Editing a nanobody against a DUF6883 domain

The starting design is a nanobody set against a DUF6883 domain-containing protein from Cytophagales. All structures here are models, and every effect on binding is a prediction drawn from them rather than a measurement.

Target sequence: MLRIDGKVIIESRKITEYLLIWKAESDKSAFLQRLGYSLDNWQELEADIRYIIAEGSAIYSRPAPFGGDLYQVKGTLRNFGVITVWLYLAEPTSWRFVTLFPQKS

Starting nanobody: EVQLLESGGGEVQPGGSLRLSCAASGFTFSSSLMSWYRQAPGKQREWVSVIDSRGRTDYAESVKGRFTISRDNAKNTLYLQMSSLRAEDTAVYYCVRPNDPYLIFYHDSNDYWGQGTLVTVKP

Predicted starting complex, target first:
Amino acid sequence: MLRIDGKVIIESRKITEYLLIWKAESDKSAFLQRLGYSLDNWQELEADIRYIIAEGSAIYSRPAPFGGDLYQVKGTLRNFGVITVWLYLAEPTSWRFVTLFPQKS
Amino acid sequence: EVQLLESGGGEVQPGGSLRLSCAASGFTFSSSLMSWYRQAPGKQREWVSVIDSRGRTDYAESVKGRFTISRDNAKNTLYLQMSSLRAEDTAVYYCVRPNDPYLIFYHDSNDYWGQGTLVTVKP
């Protein structure tokens, strides 16, 4: 079981310019809005994503382009199941948020 | 406005070669990450290859050693040289400007996509 340690990076633009911005295909903003997240409270979404990686186990997925590895961490946002995707770099150890999507039940 | 226009698709025999081109405009091509994706009939879009502004490249395992991505920054053009083509390479190939190299597997970033060019490898 891989425990998350080291630096955790969630770029604010991933939340404010990607997750919470409506788009015609692969939109994330509609389901996040139903959970109560918006541009007005985007820091709450960041905090909830940080909680997922702090509490969850990282499951290996695949090699990342240009080095590093991609891992998935399951968790919940406001009682809704999600899978979060993270880039892991070993030297120095860091975890960078990539994306999330609903966990199918 | 961002435009990506693919060309060079067509029909080819197994073992054959094709070179795809993508003419880019509406952004600073020389500083941009560029990628190729493909979509076979009835399947999800899949990442093929990526090249960054410094010329570093990476490839999906299924195409390594057979496909070569390259760029010509003076001509604002992205290329994909395909060799040793197989039936499973039949797909629409898309030129893509991804915003994030780590989203390329998930098809859900604020990417710009071309219209696609069809490659058919005859059975």

Numbering is sequential along each chain. The binder's L33, V50, D52, R56 and P101 gather around target F66, a loop residue. In CDR3, Y102, L103, F105 and Y106 cover a largely nonpolar surface on the target's strands, while D100 and D108 form salt bridges with target K14 and K28, respectively. Each step edits the best binder so far, called the reference, and is compared with it.

Step 1 is D58I/D111G. D58 lies against target P65 and hydrogen-bonds to the F66 backbone, while D111 has no lasting contact. The variant outperforms the start in silico and becomes the reference. I58 rests on both target residues, plausibly suiting their nonpolar rings, though G111, itself out of contact, could also contribute.

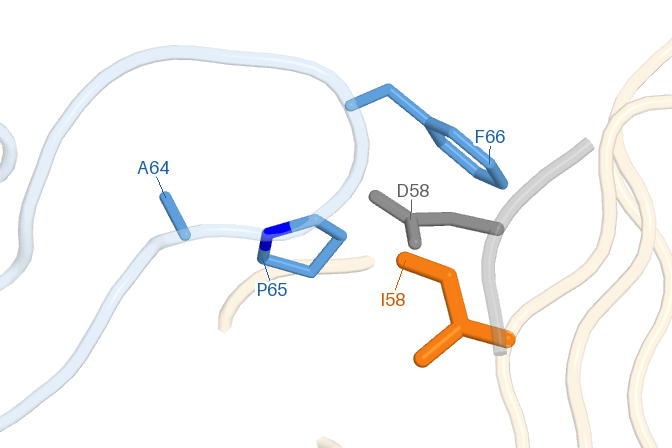
D58I beside target P65 and F66, with the old side chain gray, the new one orange and target residues blue. Here and below, any dashes link polar atoms that lie close in one sampled model; a bond that most other predictions lack is treated as absent in the text.

Step 2 is D52F/D108L. D52 touches target F66, and D108 now hydrogen-bonds to target Y18, touches S26 and pairs with K23. Predicted binding is far poorer, and the reference stays. No reliable pose emerges, but leucine could keep neither the hydrogen bond nor the salt bridge.

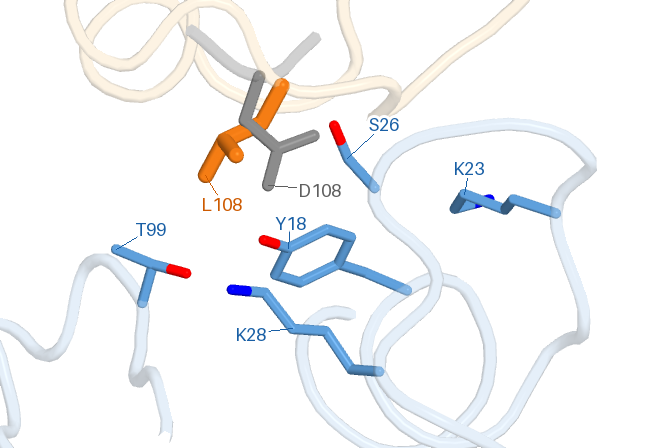
D108L among target Y18, K23 and K28.

Step 3, I58L/F105V, changes the isoleucine on target P65 and F66 and the ring on target R62, P65 and L70. Predicted binding is about the same, so neither edit is kept. L58 retains both partners and V105 loses only target L70, suggesting that the ring is dispensable.

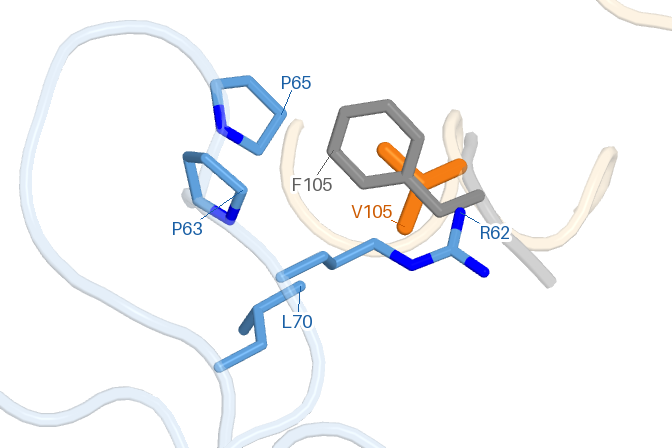
F105V near target R62, P65 and L70.

Step 4 is R54A/D108P. R54 has no regular partner, whereas D108 engages target Y18, K23 and S26. The variant underperforms badly in silico and is dropped. Its placement is uncertain, but proline removes the acid and may also distort CDR3.

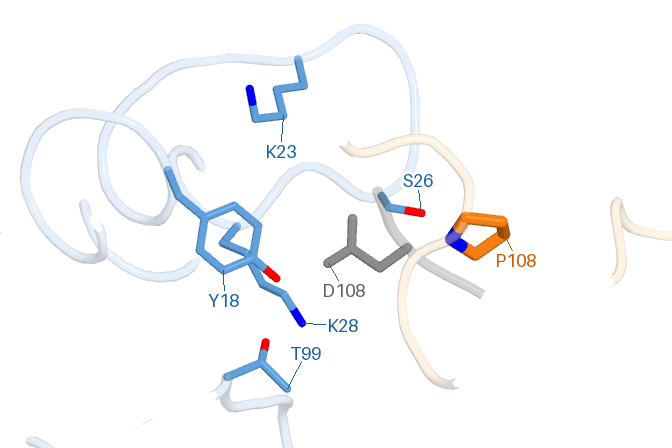
D108P beside target Y18, K23 and S26.

Step 5 is R56A/D108N/N110M. R56 leans on target F66, D108 and N110 both meet target Y18, and D108 also pairs with target K23. The edits are predicted to impair binding severely and are discarded. No dependable pose results. Asparagine keeps aspartate's shape without its charge, which may matter, although the other edits cloud that reading.

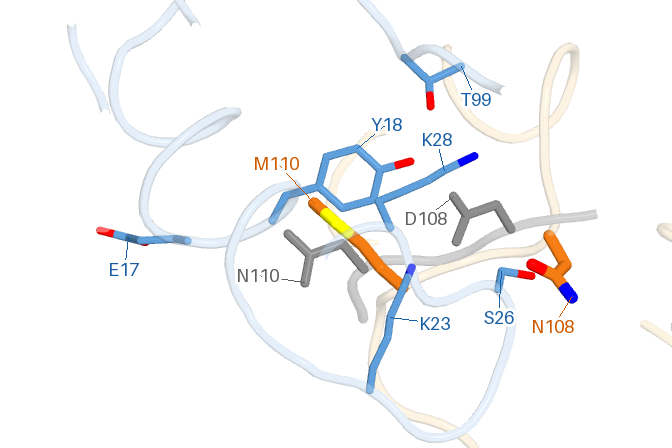
D108N/N110M laid onto the earlier pose, near target E17, Y18 and K23.

Step 6 is L33Y/Y106K. L33 contacts target F66, and Y106 covers target V85, T99 and F101. This is a much poorer predicted binder, and the reference holds. The variant cannot be placed with confidence, possibly because lysine brings a charge onto a mostly nonpolar patch.

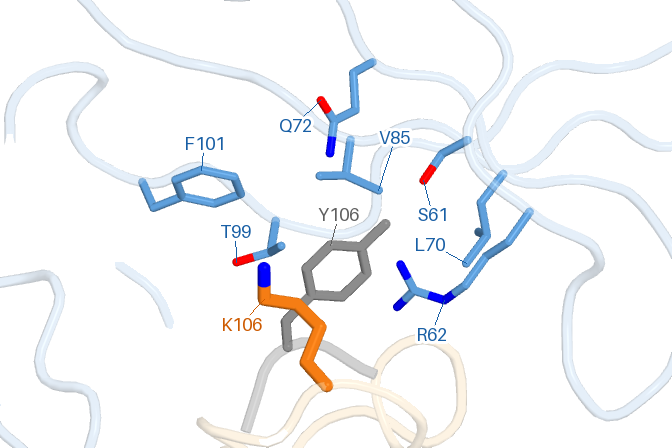
Y106K facing target V85, T99 and F101.

Step 7 is L103S/F105N. L103 sits against target Y18, V98 and T99, and F105 against target R62, P65 and L70. The modelled interface deteriorates sharply, and the pair is set aside. The pose is unresolved, but two smaller, polar side chains probably sacrifice hydrophobic packing.

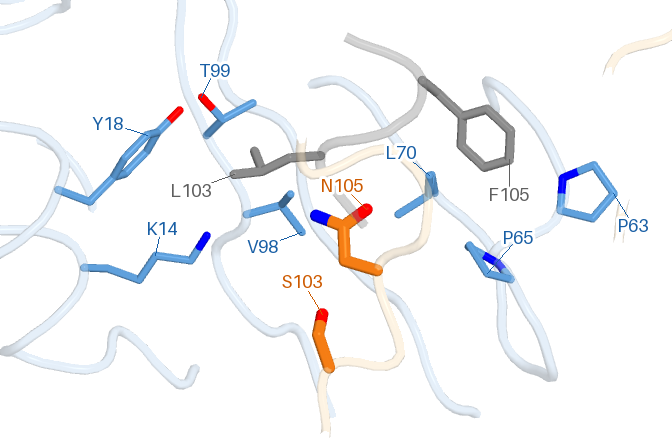
L103S/F105N laid onto the earlier pose, with target Y18, P65, L70 and V98.

Step 8 is P98L/Y102N/F105H. P98 has no steady partner, Y102 spans target A64, P65, L87, R96 and V98, and F105 meets target R62, P65 and L70. The result is a better predicted binder and the new reference. N102 touches target L70 and V98, H105 hydrogen-bonds to target R62, and L98 stays out of contact. The hydrogen bond may help, as may a loop freed of a proline, but no edit is isolated.

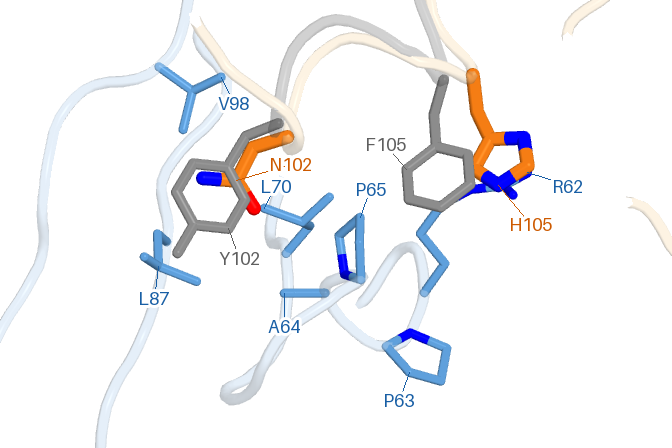
Y102N/F105H near target R62, L70 and V98.

Step 9 is Y106Q/D108N. In this reference Y106 lies on target V85 and F101, while D108 bonds to target Y18, K23 and K28. The variant heavily underperforms in silico and is not kept. It has no trustworthy pose, and losing either the ring or the charge could be responsible.

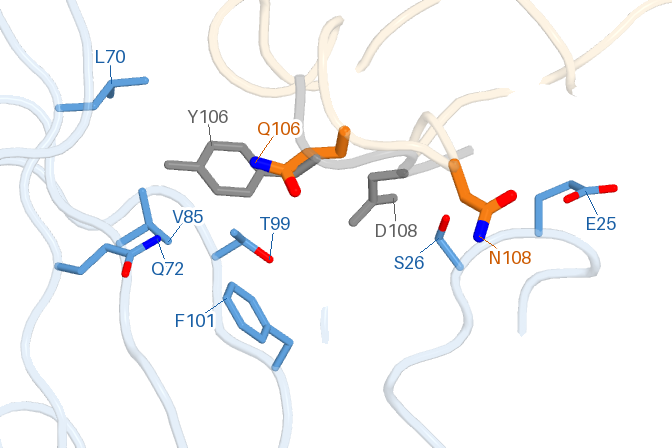
Y106Q/D108N with target S26, V85 and F101.

Step 10 is I58L/N102A/Y106I. I58 touches target P65 and F66, N102 target L70 and V98, and Y106 target V85 and F101. Predicted binding falls steeply, leaving the reference in place. L58 and A102 keep their partners, but I106 loses steady contact and D108 loses its hydrogen bond to target Y18. Isoleucine may be too short to replace the ring.

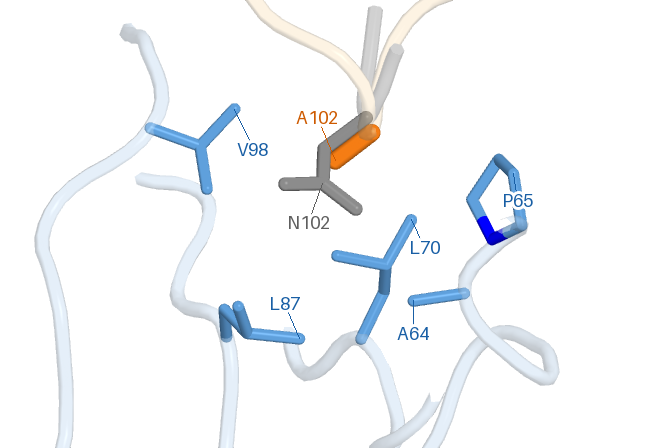
N102A beside target L70 and V98.

Step 11 is D108H/S109E. D108 holds target Y18, K23 and K28, and S109 hydrogen-bonds to the backbone of target E25. The modelled interface deteriorates greatly, so both edits are dropped. E109 takes over bonds to target Y18 and K28, while H108 makes only a backbone hydrogen bond to target S26. A neighbouring acid apparently cannot substitute for D108.

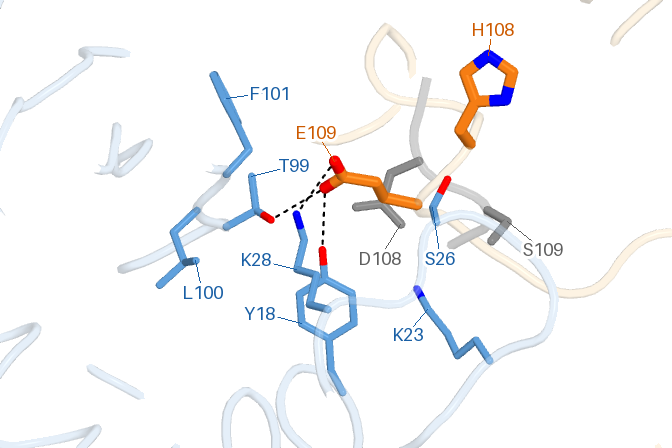
D108H/S109E among target Y18, K23, S26 and K28.

Step 12, N102S/Y106D, alters the asparagine on target L70 and V98 and the tyrosine on target V85 and F101. It gives a far poorer predicted binder and is discarded. S102 keeps its contacts, but D106 only grazes target R62, the pose shifts, and L33 and D52 leave target F66. A short acid seems ill suited to the tyrosine's site.

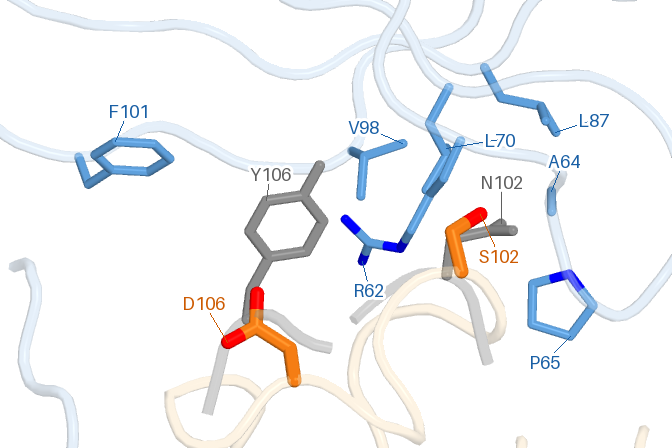
N102S/Y106D near target R62, L70, V98 and F101.

Step 13 is V50W/N102F/H107Q. V50 meets target F66, N102 touches target L70 and V98, and H107 makes a backbone hydrogen bond to target S26. The combination is predicted to impair binding greatly, and the reference stands. Tryptophan may crowd target F66, but without a reliable pose the cause remains open.

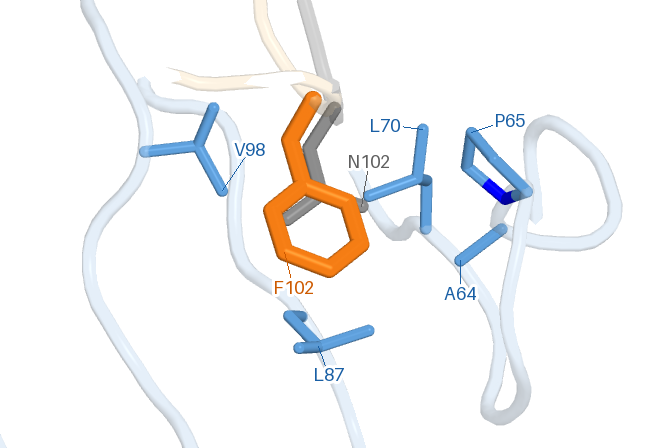
N102F facing target L70, L87 and V98.

Step 14 is R56V/P101L. Both old residues contact target F66, and P101 also reaches target P65. The variant underperforms by a wide margin in silico and is left behind. It finds no convincing placement, perhaps because the fit around that target loop is disturbed.

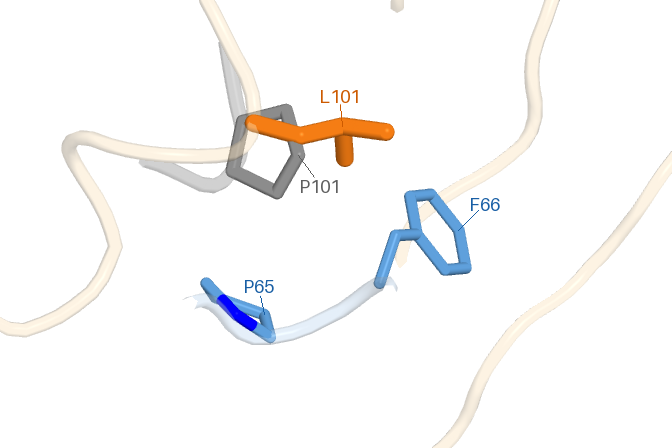
P101L beside target P65 and F66.

Step 15 is N102Y/L103E. N102 rests on target L70 and V98, and L103 on target Y18, V98 and T99. Predicted binding is much weaker, and neither edit is retained. The pose is uncertain. Earlier references accommodate Y102, so the likelier cause is an acid at leucine's nonpolar site.

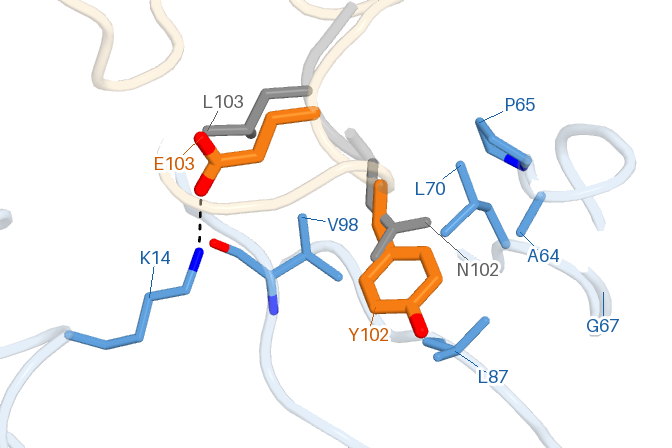
N102Y/L103E near target K14, L70 and V98.

Step 16 is P101Y/S109Q. P101 touches target P65 and F66, and S109 bonds to the backbone of target E25. The modelled interface deteriorates severely, and the reference is unchanged. Y101 keeps both partners and Q109 reaches target K28 and F101, but L33 and V50 lose target F66 and H107 loses target S26. The larger ring may push neighbouring binder residues off the target.

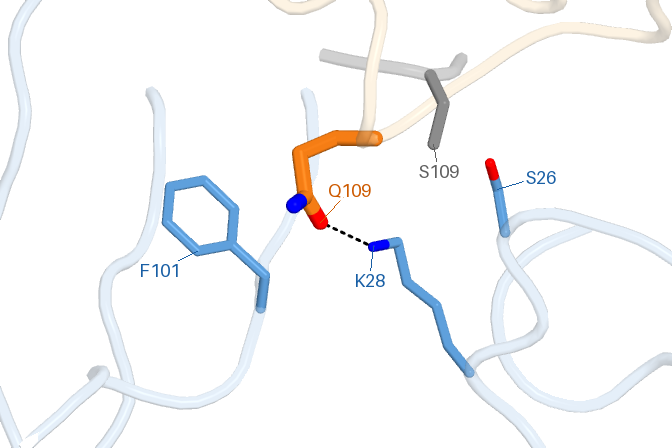
S109Q near target S26, K28 and F101, with the old binder laid onto the new pose.

Step 17 is I104L/N110F. I104 touches target P65, while N110 now has no stable contact. The pair is predicted to improve binding and becomes the reference. F110 lies against the target's helical R13, K14, E17 and Y18. This added packing probably outweighs the loss of target P65 by binder positions 104 and 58, and the approach of binder R97 to the like-charged target R13, though neither edit is tested alone.

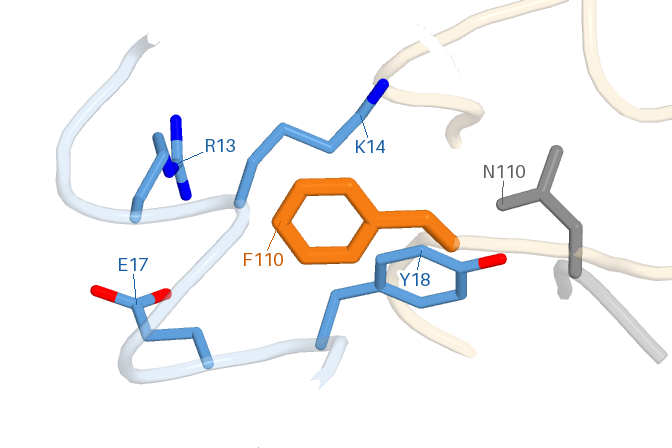
N110F against target R13, K14, E17 and Y18.

Step 18 is R56Y/Y106P. R56 contacts target F66, and Y106 target V85 and F101. The variant is a far poorer predicted binder and is dropped. No pose is dependable, but proline removes the aromatic ring and may bend the loop.

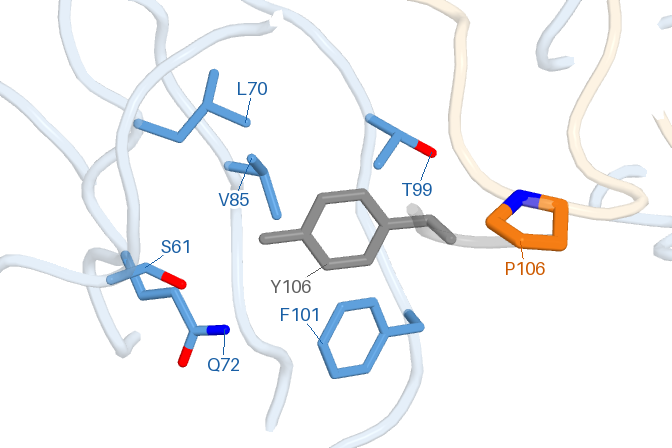
Y106P laid onto the earlier pose, near target V85, T99 and F101.

The best design is the reference from step 17, carrying D58I/P98L/Y102N/I104L/F105H/N110F/D111G. It far outperforms the start in silico, and its interface is modelled with moderate confidence.

Final nanobody: EVQLLESGGGEVQPGGSLRLSCAASGFTFSSSLMSWYRQAPGKQREWVSVIDSRGRTIYAESVKGRFTISRDNAKNTLYLQMSSLRAEDTAVYYCVRLNDPNLLHYHDSFGYWGQGTLVTVKP

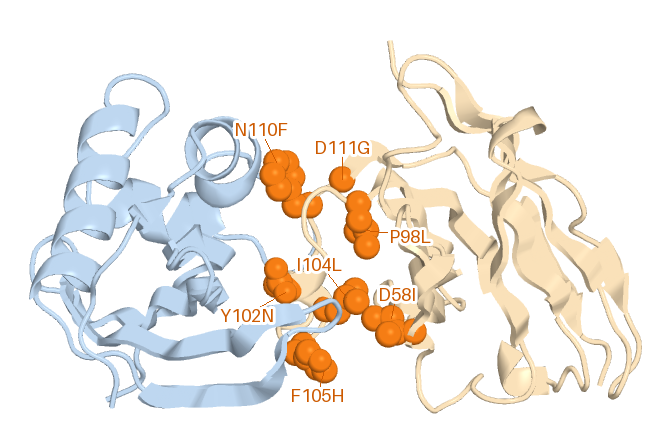
The final complex, with the target pale blue, the binder pale orange and side chains that differ from the start as orange spheres.

The predictions favor a binder that surrounds target F66 with L33, V50, D52, R56, P101 and an aliphatic residue at 58. In CDR3 they favor leucine at 103 against target Y18, V98 and T99, tyrosine at 106 over target V85 and F101, and aspartate at 108 beside target Y18 and the nearby lysines. Every variant that changes one of these three fares far worse, although always with other edits present. Binder positions 102 and 105 accept smaller, polar side chains, with H105 bonding to target R62, and an aromatic residue at 110 appears to add useful packing on the target helix. The predictions argue against removing or moving the charge at 108, putting polar residues at 103, giving up the ring at 106, or adding bulk around target F66.